# Side-chain replacements in a minibinder against archaeal HypA

The target was the archaeal hydrogenase maturation factor HypA, with the sequence: MHEYGVAMEVYKAVMDAASKNDAIRVISIYLELGELTHINSEQLSFCFEIIAKESLAEGADLNIMQIPPTIKCKCGYEGVLDSHNSSNCDDTKQYRALSDLALSIVCPECENSLPGLISGREINVRDIKIEVGENA

The starting minibinder had 67 residues: PPPPFALEYDEETGMWYLIFRREDGSVDIVAATEGDGIIISVNLEFTPEQRRIARELIEEMRRRRNQ

Computed backbone of the complex, before any changes:
């Protein structure tokens, strides 16, 4: 995954929202990042910092919320994929290989091999905190 | 029908909130004051008229913060 390209997409979304709201500075950014994207949060933040230099978003805090994968099956099952087991073991390294994660996408109730994925691939700017001028 | 937009003040945080109540009863937080800044929700799907109303209410919210 190209963290730089993702950071550019984030930057464009932030700047569009900032301009629509007459921002003079972007203070904070709140990003939803799906776990299935396998994007390194620290690398993404570093790339964003470079991209945002000399813009309204320079120095803005990039707050990243990790979004776990969730599924919905035709059988009626709806739940988070594998995240319910994270409290009991350190098996998060099983998610480090995408092929291993793909093998775990099976409905636990009906053994449907391809339930509907409803979350886990997001790259969404949810909110920004901006400063607006008093001169309006 | 109930108005979709409302300005609400939370005394515990000292923050003003602009909320949007959808027909299914769910509530979106459109904007909020925080310190000298304004938190804005991105990618809310509004009609052009709703965006105009939201922008006017965000400006009103900013004025109330300064009082």
């Amino acid at each position: 995954m190209h963290e730089y390209g993702v950071a550019m997409e984030v930057y464009k979304a932030v700047m569009d929202a900032a301009s629509k709201n007459d921002a003079i500075r972007v203070i904070s950014i709140y990003l939803e990042l799906g776990e299935l994207t396998h994007i390194n949060s620290e690398q993404l933040s570093f790339c964003f910092e470079i991209i945002a230099k000399e813009s309204l978003a320079e120095g803005a805090d990039l707050n990243i919320m990790q979004i776990p994968p969730t599924i919905k099956c035709k059988c009626g099952y709806e739940g988070v994929l594998d995240s319910h087991n994270s409290s009991n073991c350190d098996d998060t390294k099983q998610y480090r290989a995408l092929s291993d994660l793909a093998l775990s996408i099976v409905c636990p109730e009906c053994e449907n091999s391809l339930p509907g994925l409803i979350s886990g691939r997001e790259i969404n700017v949810r909110d920004i905190k901006i400063e607006v001028g008093e001169n309006a | 029908p109930p108005p979709p937009f409302a300005l609400e003040y939370d005394e515990e945080t000292g923050m003003w909130y602009l909320i949007f109540r959808r027909e299914d009863g769910s509530v979106d937080i459109v904007a909020a004051t925080e310190g000298d800044g304004i938190i804005i929700s991105v990618n809310l799907e509004f009609t052009p008229e709703q965006r105009r109303i939201a922008r006017e209410l965000i400006e009103e919210m900013r004025r109330r913060r300064n009082q």

The site comprised a target strand running through V125 to I130, the loop after it, and a neighbouring helical region bearing A17, N21 and D22. In the starting model, binder strand 4 and its following loop lay along the target strand, with backbone hydrogen bonds from binder I38, I40 and V42 to target I130, I128 and R126, respectively. Binder strand 3 and the binder helix added flanking contacts.

All structures and effects described here were computed, and none was confirmed by experiment. Each design was compared with the parent sequence, the best one up to that point. Residues belong to the binder unless assigned to the target.

## 1. V42I

V42, just beyond strand 4, nestled against target A17 and V125 to I128. Isoleucine was predicted to destabilize the complex severely, and no reliable binding arrangement emerged. The site may have had little room for a larger side chain that branched so close to the backbone.

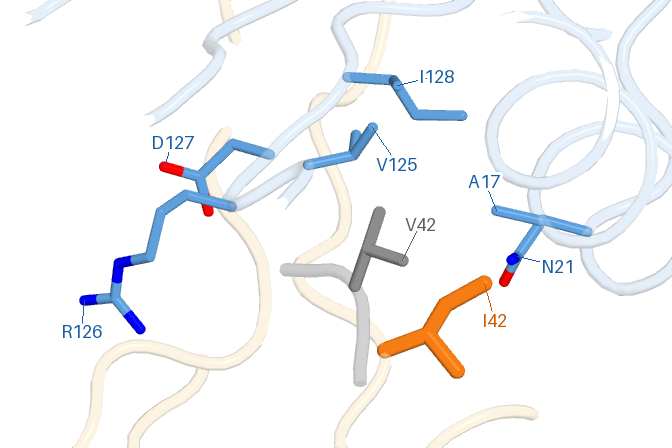
V42I overlaid on the parent pose, with the old side chain in gray, the new in orange, and target A17, N21 and V125 to I128 in blue. Only one of the repeated predictions is pictured each time, with dashes for its possible hydrogen bonds; some don't hold up in repeat predictions, and the text doesn't count them.

## 2. I39Y and I40Y

On strand 4, I39 rested on target D127 and K129, and I40 on target N21 and I130. Two tyrosines brought a large predicted destabilization, leaving the binder without a dependable placement. Aromatic rings may have crowded the paired strands, although either replacement could have been responsible.

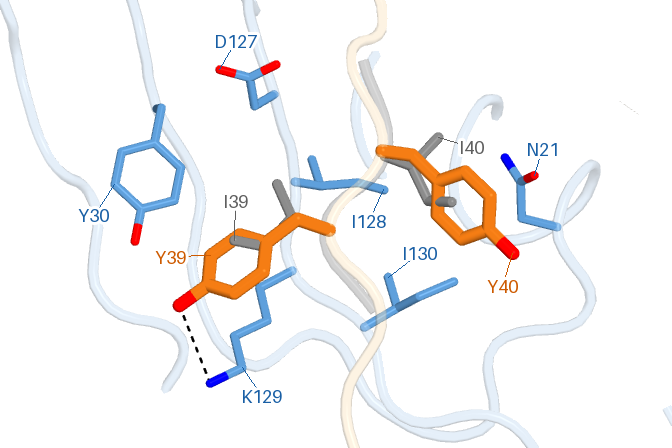
I39Y and I40Y beside target N21, Y30 and D127 to I130.

## 3. R65M

R65, near the end of the helix, had no lasting contact with the target. Methionine was predicted to stabilize the complex, and this design became the parent sequence. M65 also lacked a stable partner, so the contacts did not explain the gain.

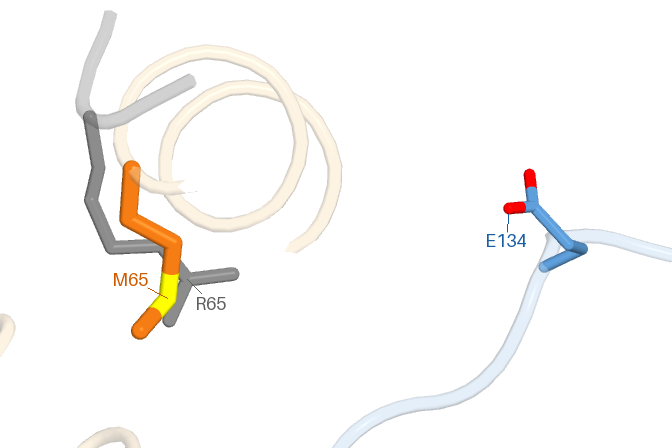
R65M with target E134.

## 4. E34D and I39V

E34, on strand 3, formed a salt bridge and a backbone hydrogen bond with target K129, while I39 lay against target D127 and K129. Shortening both was predicted to destabilize the complex greatly. The binder could not be positioned reliably, perhaps because two contacts with the same lysine were disturbed at once.

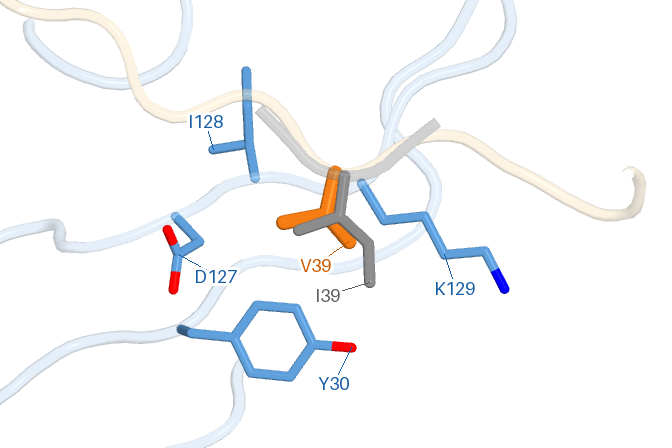
I39V overlaid on the parent pose, near target Y30 and D127 to K129.

## 5. E34D, I40V and A54K

E34 paired with target K129, I40 touched target N21 and I130, and A54 in the helix had no regular partner. Together the replacements stabilized the modelled complex, and all three were kept.

V40 preserved the backbone pairing and added packing against target I128, while K54 hydrogen-bonded to target N21. D34 lost its hold on target K129, but D36 gained a backbone hydrogen bond there. No replacement could be credited alone, although the tolerance of E34D here cast suspicion on I39V in design 4.

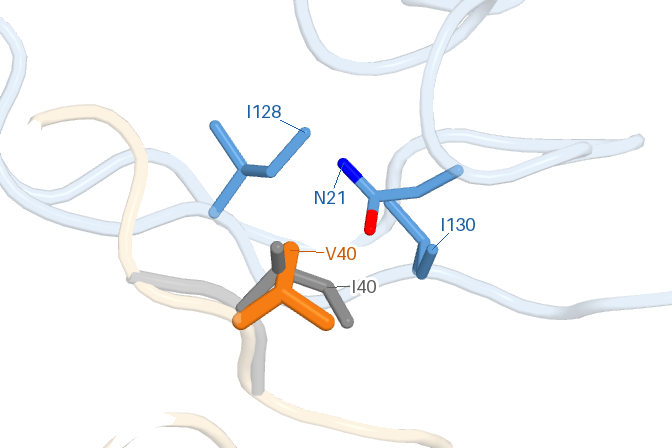
I40V with target N21, I128 and I130.

## 6. G37D, N43I and R62L

G37 on strand 4 grazed target I27, K129 and I130, and loop residue N43 hydrogen-bonded to target N124 and V125. From the helix, R62 lay on target V132 and bonded to the backbone of target G133. The predicted result was a far less stable complex.

D37 packed against target I27 and K129, and I43 against target R126, but L62 only brushed target V132. The hydrogen bonds of N43 and R62 disappeared, as did the links from D36 to target K129. The new packing probably failed to repay these polar losses.

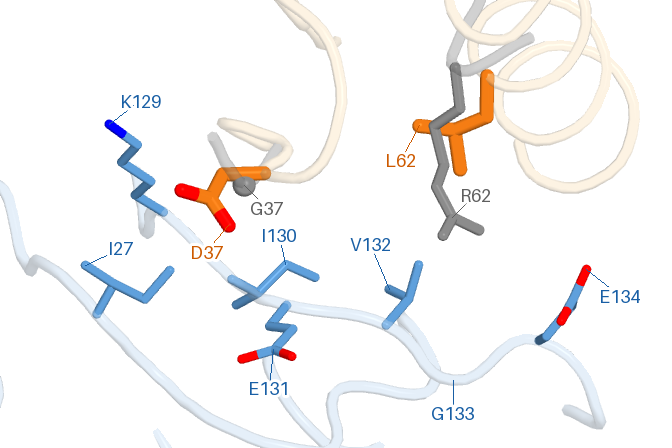
G37D and R62L with target I27 and K129 to E134.

## 7. D34V

D34 had no persistent target contact in the parent sequence. Valine was predicted to destabilize the complex sharply, and no trustworthy pose was found. Even without a fixed salt bridge, a negative charge near target K129 may have helped to position the binder.

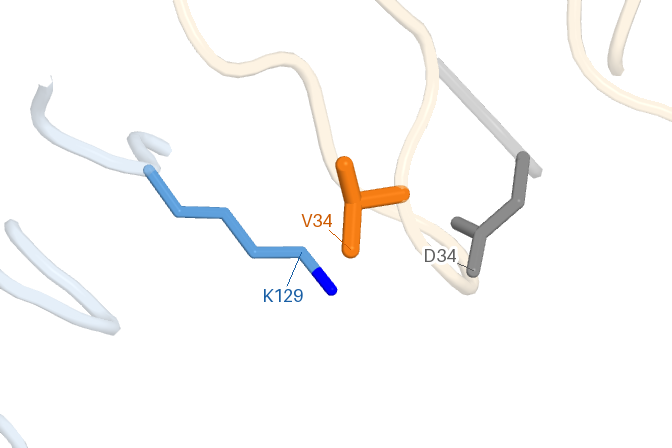
D34V overlaid on the parent pose, with target K129.

## 8. R51Q and E59R

In the helix, R51 made no consistent contact and E59 only skimmed target N135. The pair was predicted to stabilize the complex and passed into the parent sequence.

R59 formed a salt bridge with target D22 and leaned on target N135. Q51 lightly touched target K20, and R55 gained packing against target N21. Removing a positive charge near the lysine and adding one near the aspartate plausibly improved the charge match, though the two effects were not separated.

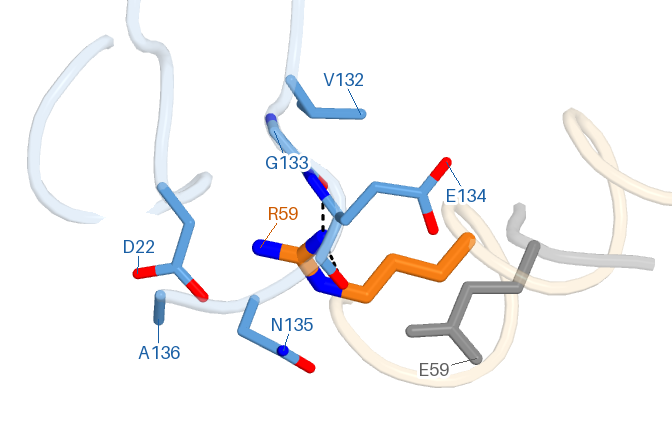
E59R with target D22 and V132 to A136.

## 9. I29V, S41P and V42L

I29 on strand 3 had no steady partner, S41 lay at the fringe of target R126 and D127, and V42 sat between target A17 and the target strand. Predicted stability was essentially unchanged, and the replacements were not kept.

V29 and P41 behaved like their predecessors. L42 retained the backbone bond and reached target A13. Q51 gained a bond to target N21 and I58 met target V132, while V40 lost its packing on target I130. Leucine branches farther from the backbone than isoleucine, which may explain the contrast with design 1, although the accompanying replacements could have compensated.

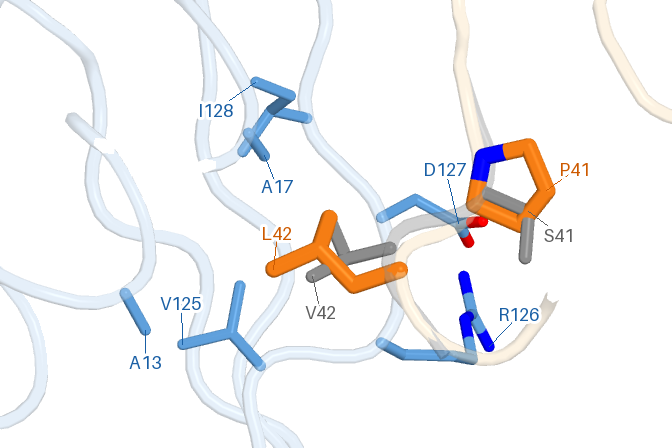
V42L and S41P with target A13, A17 and V125 to I128.

## 10. A32Y

A32, on strand 3, made no sustained contact with the target. With tyrosine there, the complex was predicted to be more stable, and the replacement was carried forward.

Y32 did not engage the target either, but D34 gained packing, a salt bridge and a backbone hydrogen bond with target K129. Meanwhile D36 lost its backbone bond to that lysine, I38 its packing on target V132, and R55 its bond to target K20. The tyrosine probably acted indirectly, perhaps by adjusting how strand 3 sat.

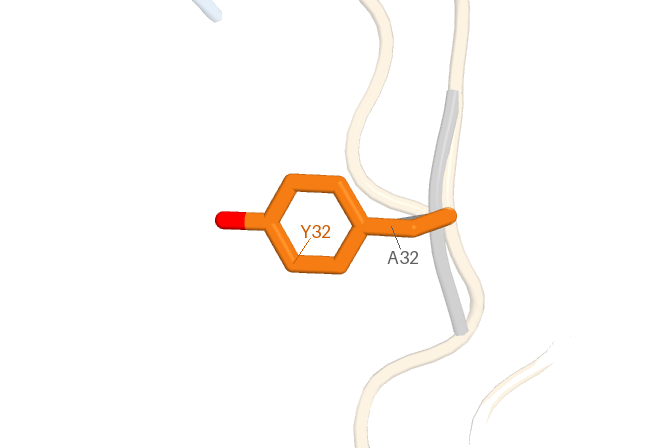
A32Y, with no target residue near enough to draw.

## 11. N43Q and Q51N

N43 now had only glancing contact with target N124 to R126, as did Q51 with target K20. Exchanging the amides was neutral for predicted stability, so the parent sequence stood. Q43 bonded to the backbone of target V125 and N51 lost contact, while I39 reached target Y30 and R55 packed against target D22. These changes apparently mattered little or cancelled out.

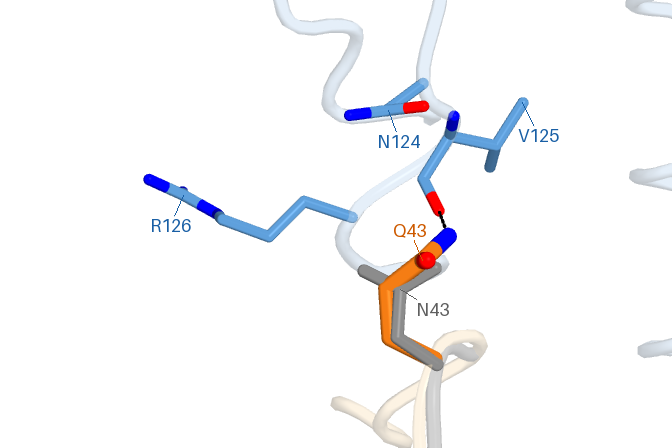
N43Q with target N124, V125 and R126.

## 12. I39E

I39 lay across target D127 and K129. Glutamate strongly destabilized the modelled complex. E39 touched target I27 instead, and D34 lost all its interactions with target K129. Repulsion from target D127 may have contributed, but the tyrosine and valine designs suggested that the size and shape of isoleucine also mattered.

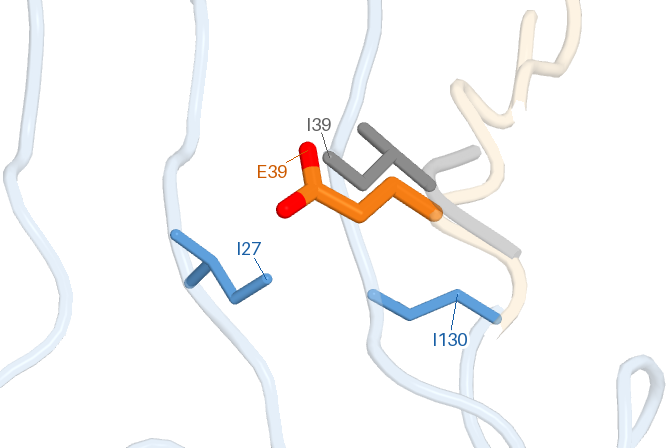
I39E with target I27 and I130, the parent binder overlaid on the new pose.

## 13. D34E, G37A and R59E

D34 held target K129, G37 sat loosely by target I27, K129 and I130, and R59 now just reached target A136. A large destabilization was predicted for the combination.

The binder slid along the strand, with I38 pairing to target V132 in place of I130, and both A37 and I39 meeting target E131. Neither E34 nor D36 bridged to target K129, and E59 merely grazed target N135. Both glutamates had been compatible with the original register, so losing the glycine was a plausible but unproven cause.

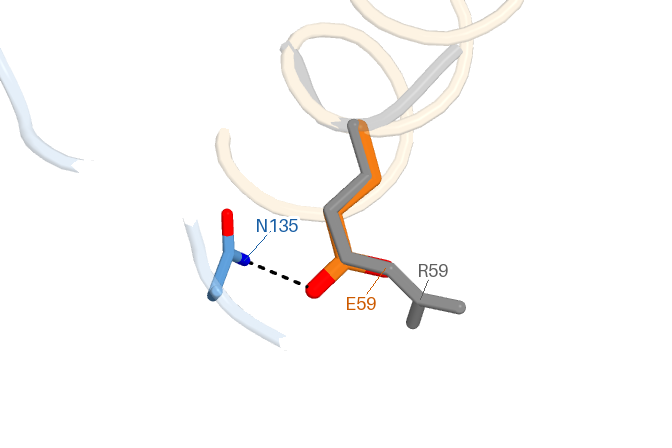
R59E with target N135, the parent binder overlaid on the new pose.

## 14. Q51T

Q51 made marginal contact with target K20. Threonine left predicted stability about where it was and was not adopted. T51 touched the same lysine just as lightly, consistent with a tolerant position at the rim.

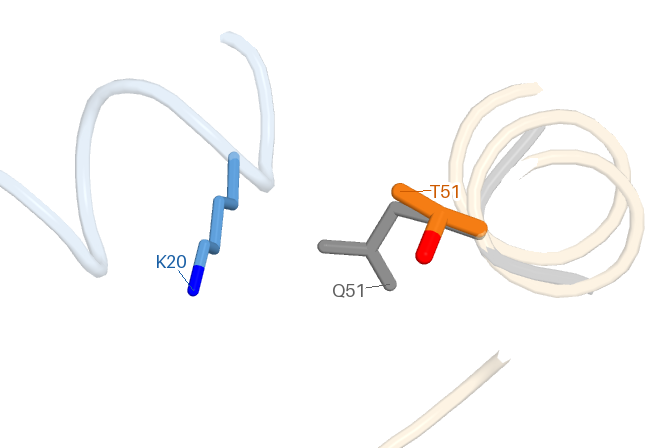
Q51T with target K20.

## 15. I38V, S41K and Q51E

I38 paired with the backbone of target I130, while S41 brushed target R126 and D127, and Q51 target K20. This design was predicted to destabilize the complex.

V38 kept the pairing and added contact with target V132, but I58 came away from target N21. K41 and E51 remained peripheral and formed no salt bridges despite the opposite charges nearby. The lost helix packing may have contributed, although it could not be traced to one replacement.

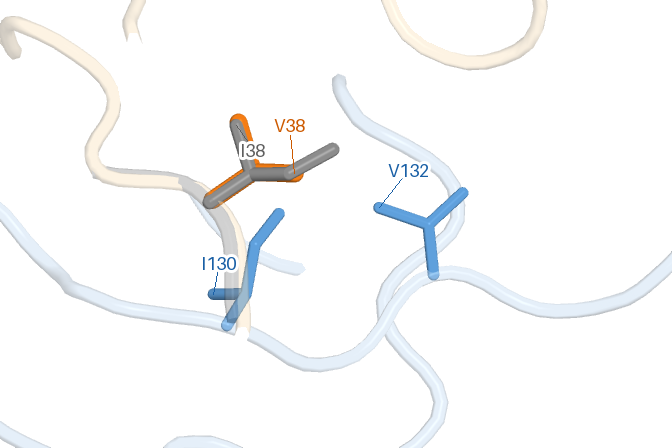
I38V with target I130 and V132.

## 16. R62K

R62 rested on target V132, bonded to its backbone and formed a salt bridge with target E134. Lysine was predicted neither to stabilize nor to destabilize the complex appreciably, and arginine was retained. K62 kept both interactions with target V132 without the salt bridge, suggesting that the bridge contributed little.

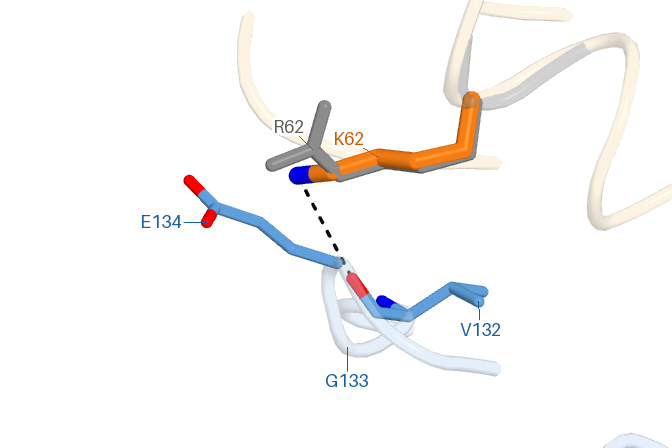
R62K with target V132, G133 and E134.

## 17. I38R and Q51A

I38 supplied a backbone link to target I130, whereas Q51 scarcely met target K20. Replacing both was predicted to destabilize the complex heavily, and no credible bound arrangement remained. Because position 51 had tolerated other residues, the long, charged arginine in the pairing strand was the likelier cause.

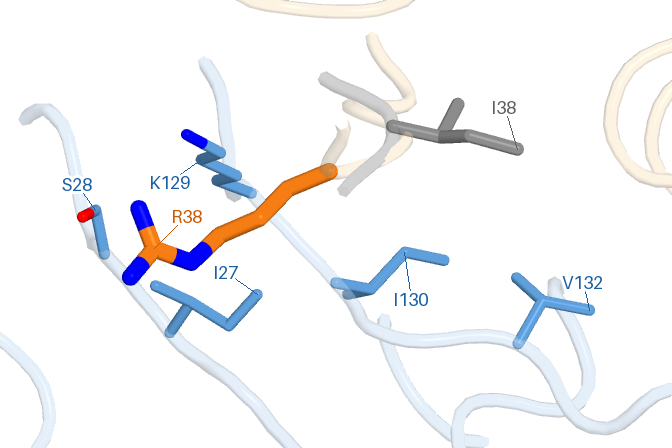
I38R overlaid on the parent pose, with target I27, S28, K129, I130 and V132.

## 18. D34N

D34 engaged target K129 through packing, a salt bridge and a backbone hydrogen bond. Asparagine greatly destabilized the predicted complex.

N34 made no lasting contact, D36 lost its salt bridge, and the binder shifted. I38 paired with target V132 instead of I130, and I39 moved from target D127 to I27. Since asparagine resembles aspartate in shape but is neutral, this result, like D34V, suggested that the negative charge helped to set the strand register.

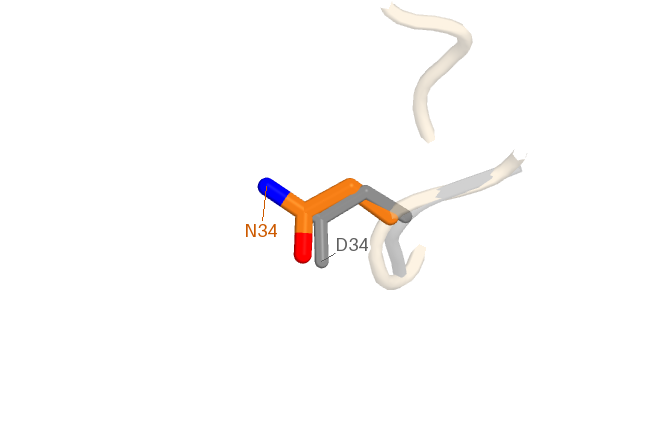
D34N with the parent binder overlaid on the new pose and no target residue near enough to draw.

## The final design and what the predictions favored

Design 10 was the best overall, with a complex predicted to be far more stable than the starting one. It carried A32Y, E34D, I40V, R51Q, A54K, E59R and R65M.

Its sequence was: PPPPFALEYDEETGMWYLIFRREDGSVDIVAYTDGDGIIVSVNLEFTPEQQRIKRELIREMRRRMNQ

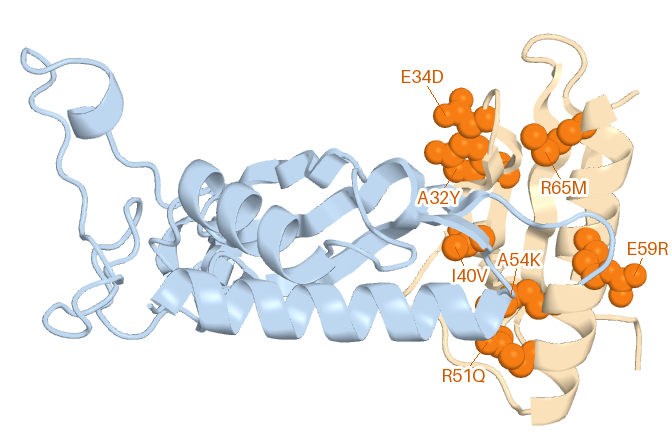
The final complex, with the target in pale blue, the binder in pale orange and side chains differing from the start as orange spheres.

The predictions favored a binder strand whose positions 38, 40 and 42 paired with the backbone of target I130, I128 and R126. Aliphatic side chains suited this stretch: isoleucine at 38 and 39, and valine at 40 and 42, with leucine tolerated at 42 in one combination. Acidic residues at 34 and 36 engaged target K129, and the charge at 34 had the clearest support from single replacements.

The helix completed the interface, with K54 and I58 at target N21, R55 at target K20 and D22, and either arginine or lysine at 62 against target V132. Y32 and M65 each improved predicted stability without steady target contact, while position 51 accepted several neutral polar residues.

The predictions argued most directly against a neutral residue at 34, glutamate at 39 and isoleucine at 42. Designs with several replacements also cautioned against tyrosines at 39 and 40, valine at 39, arginine at 38 and the loss of G37.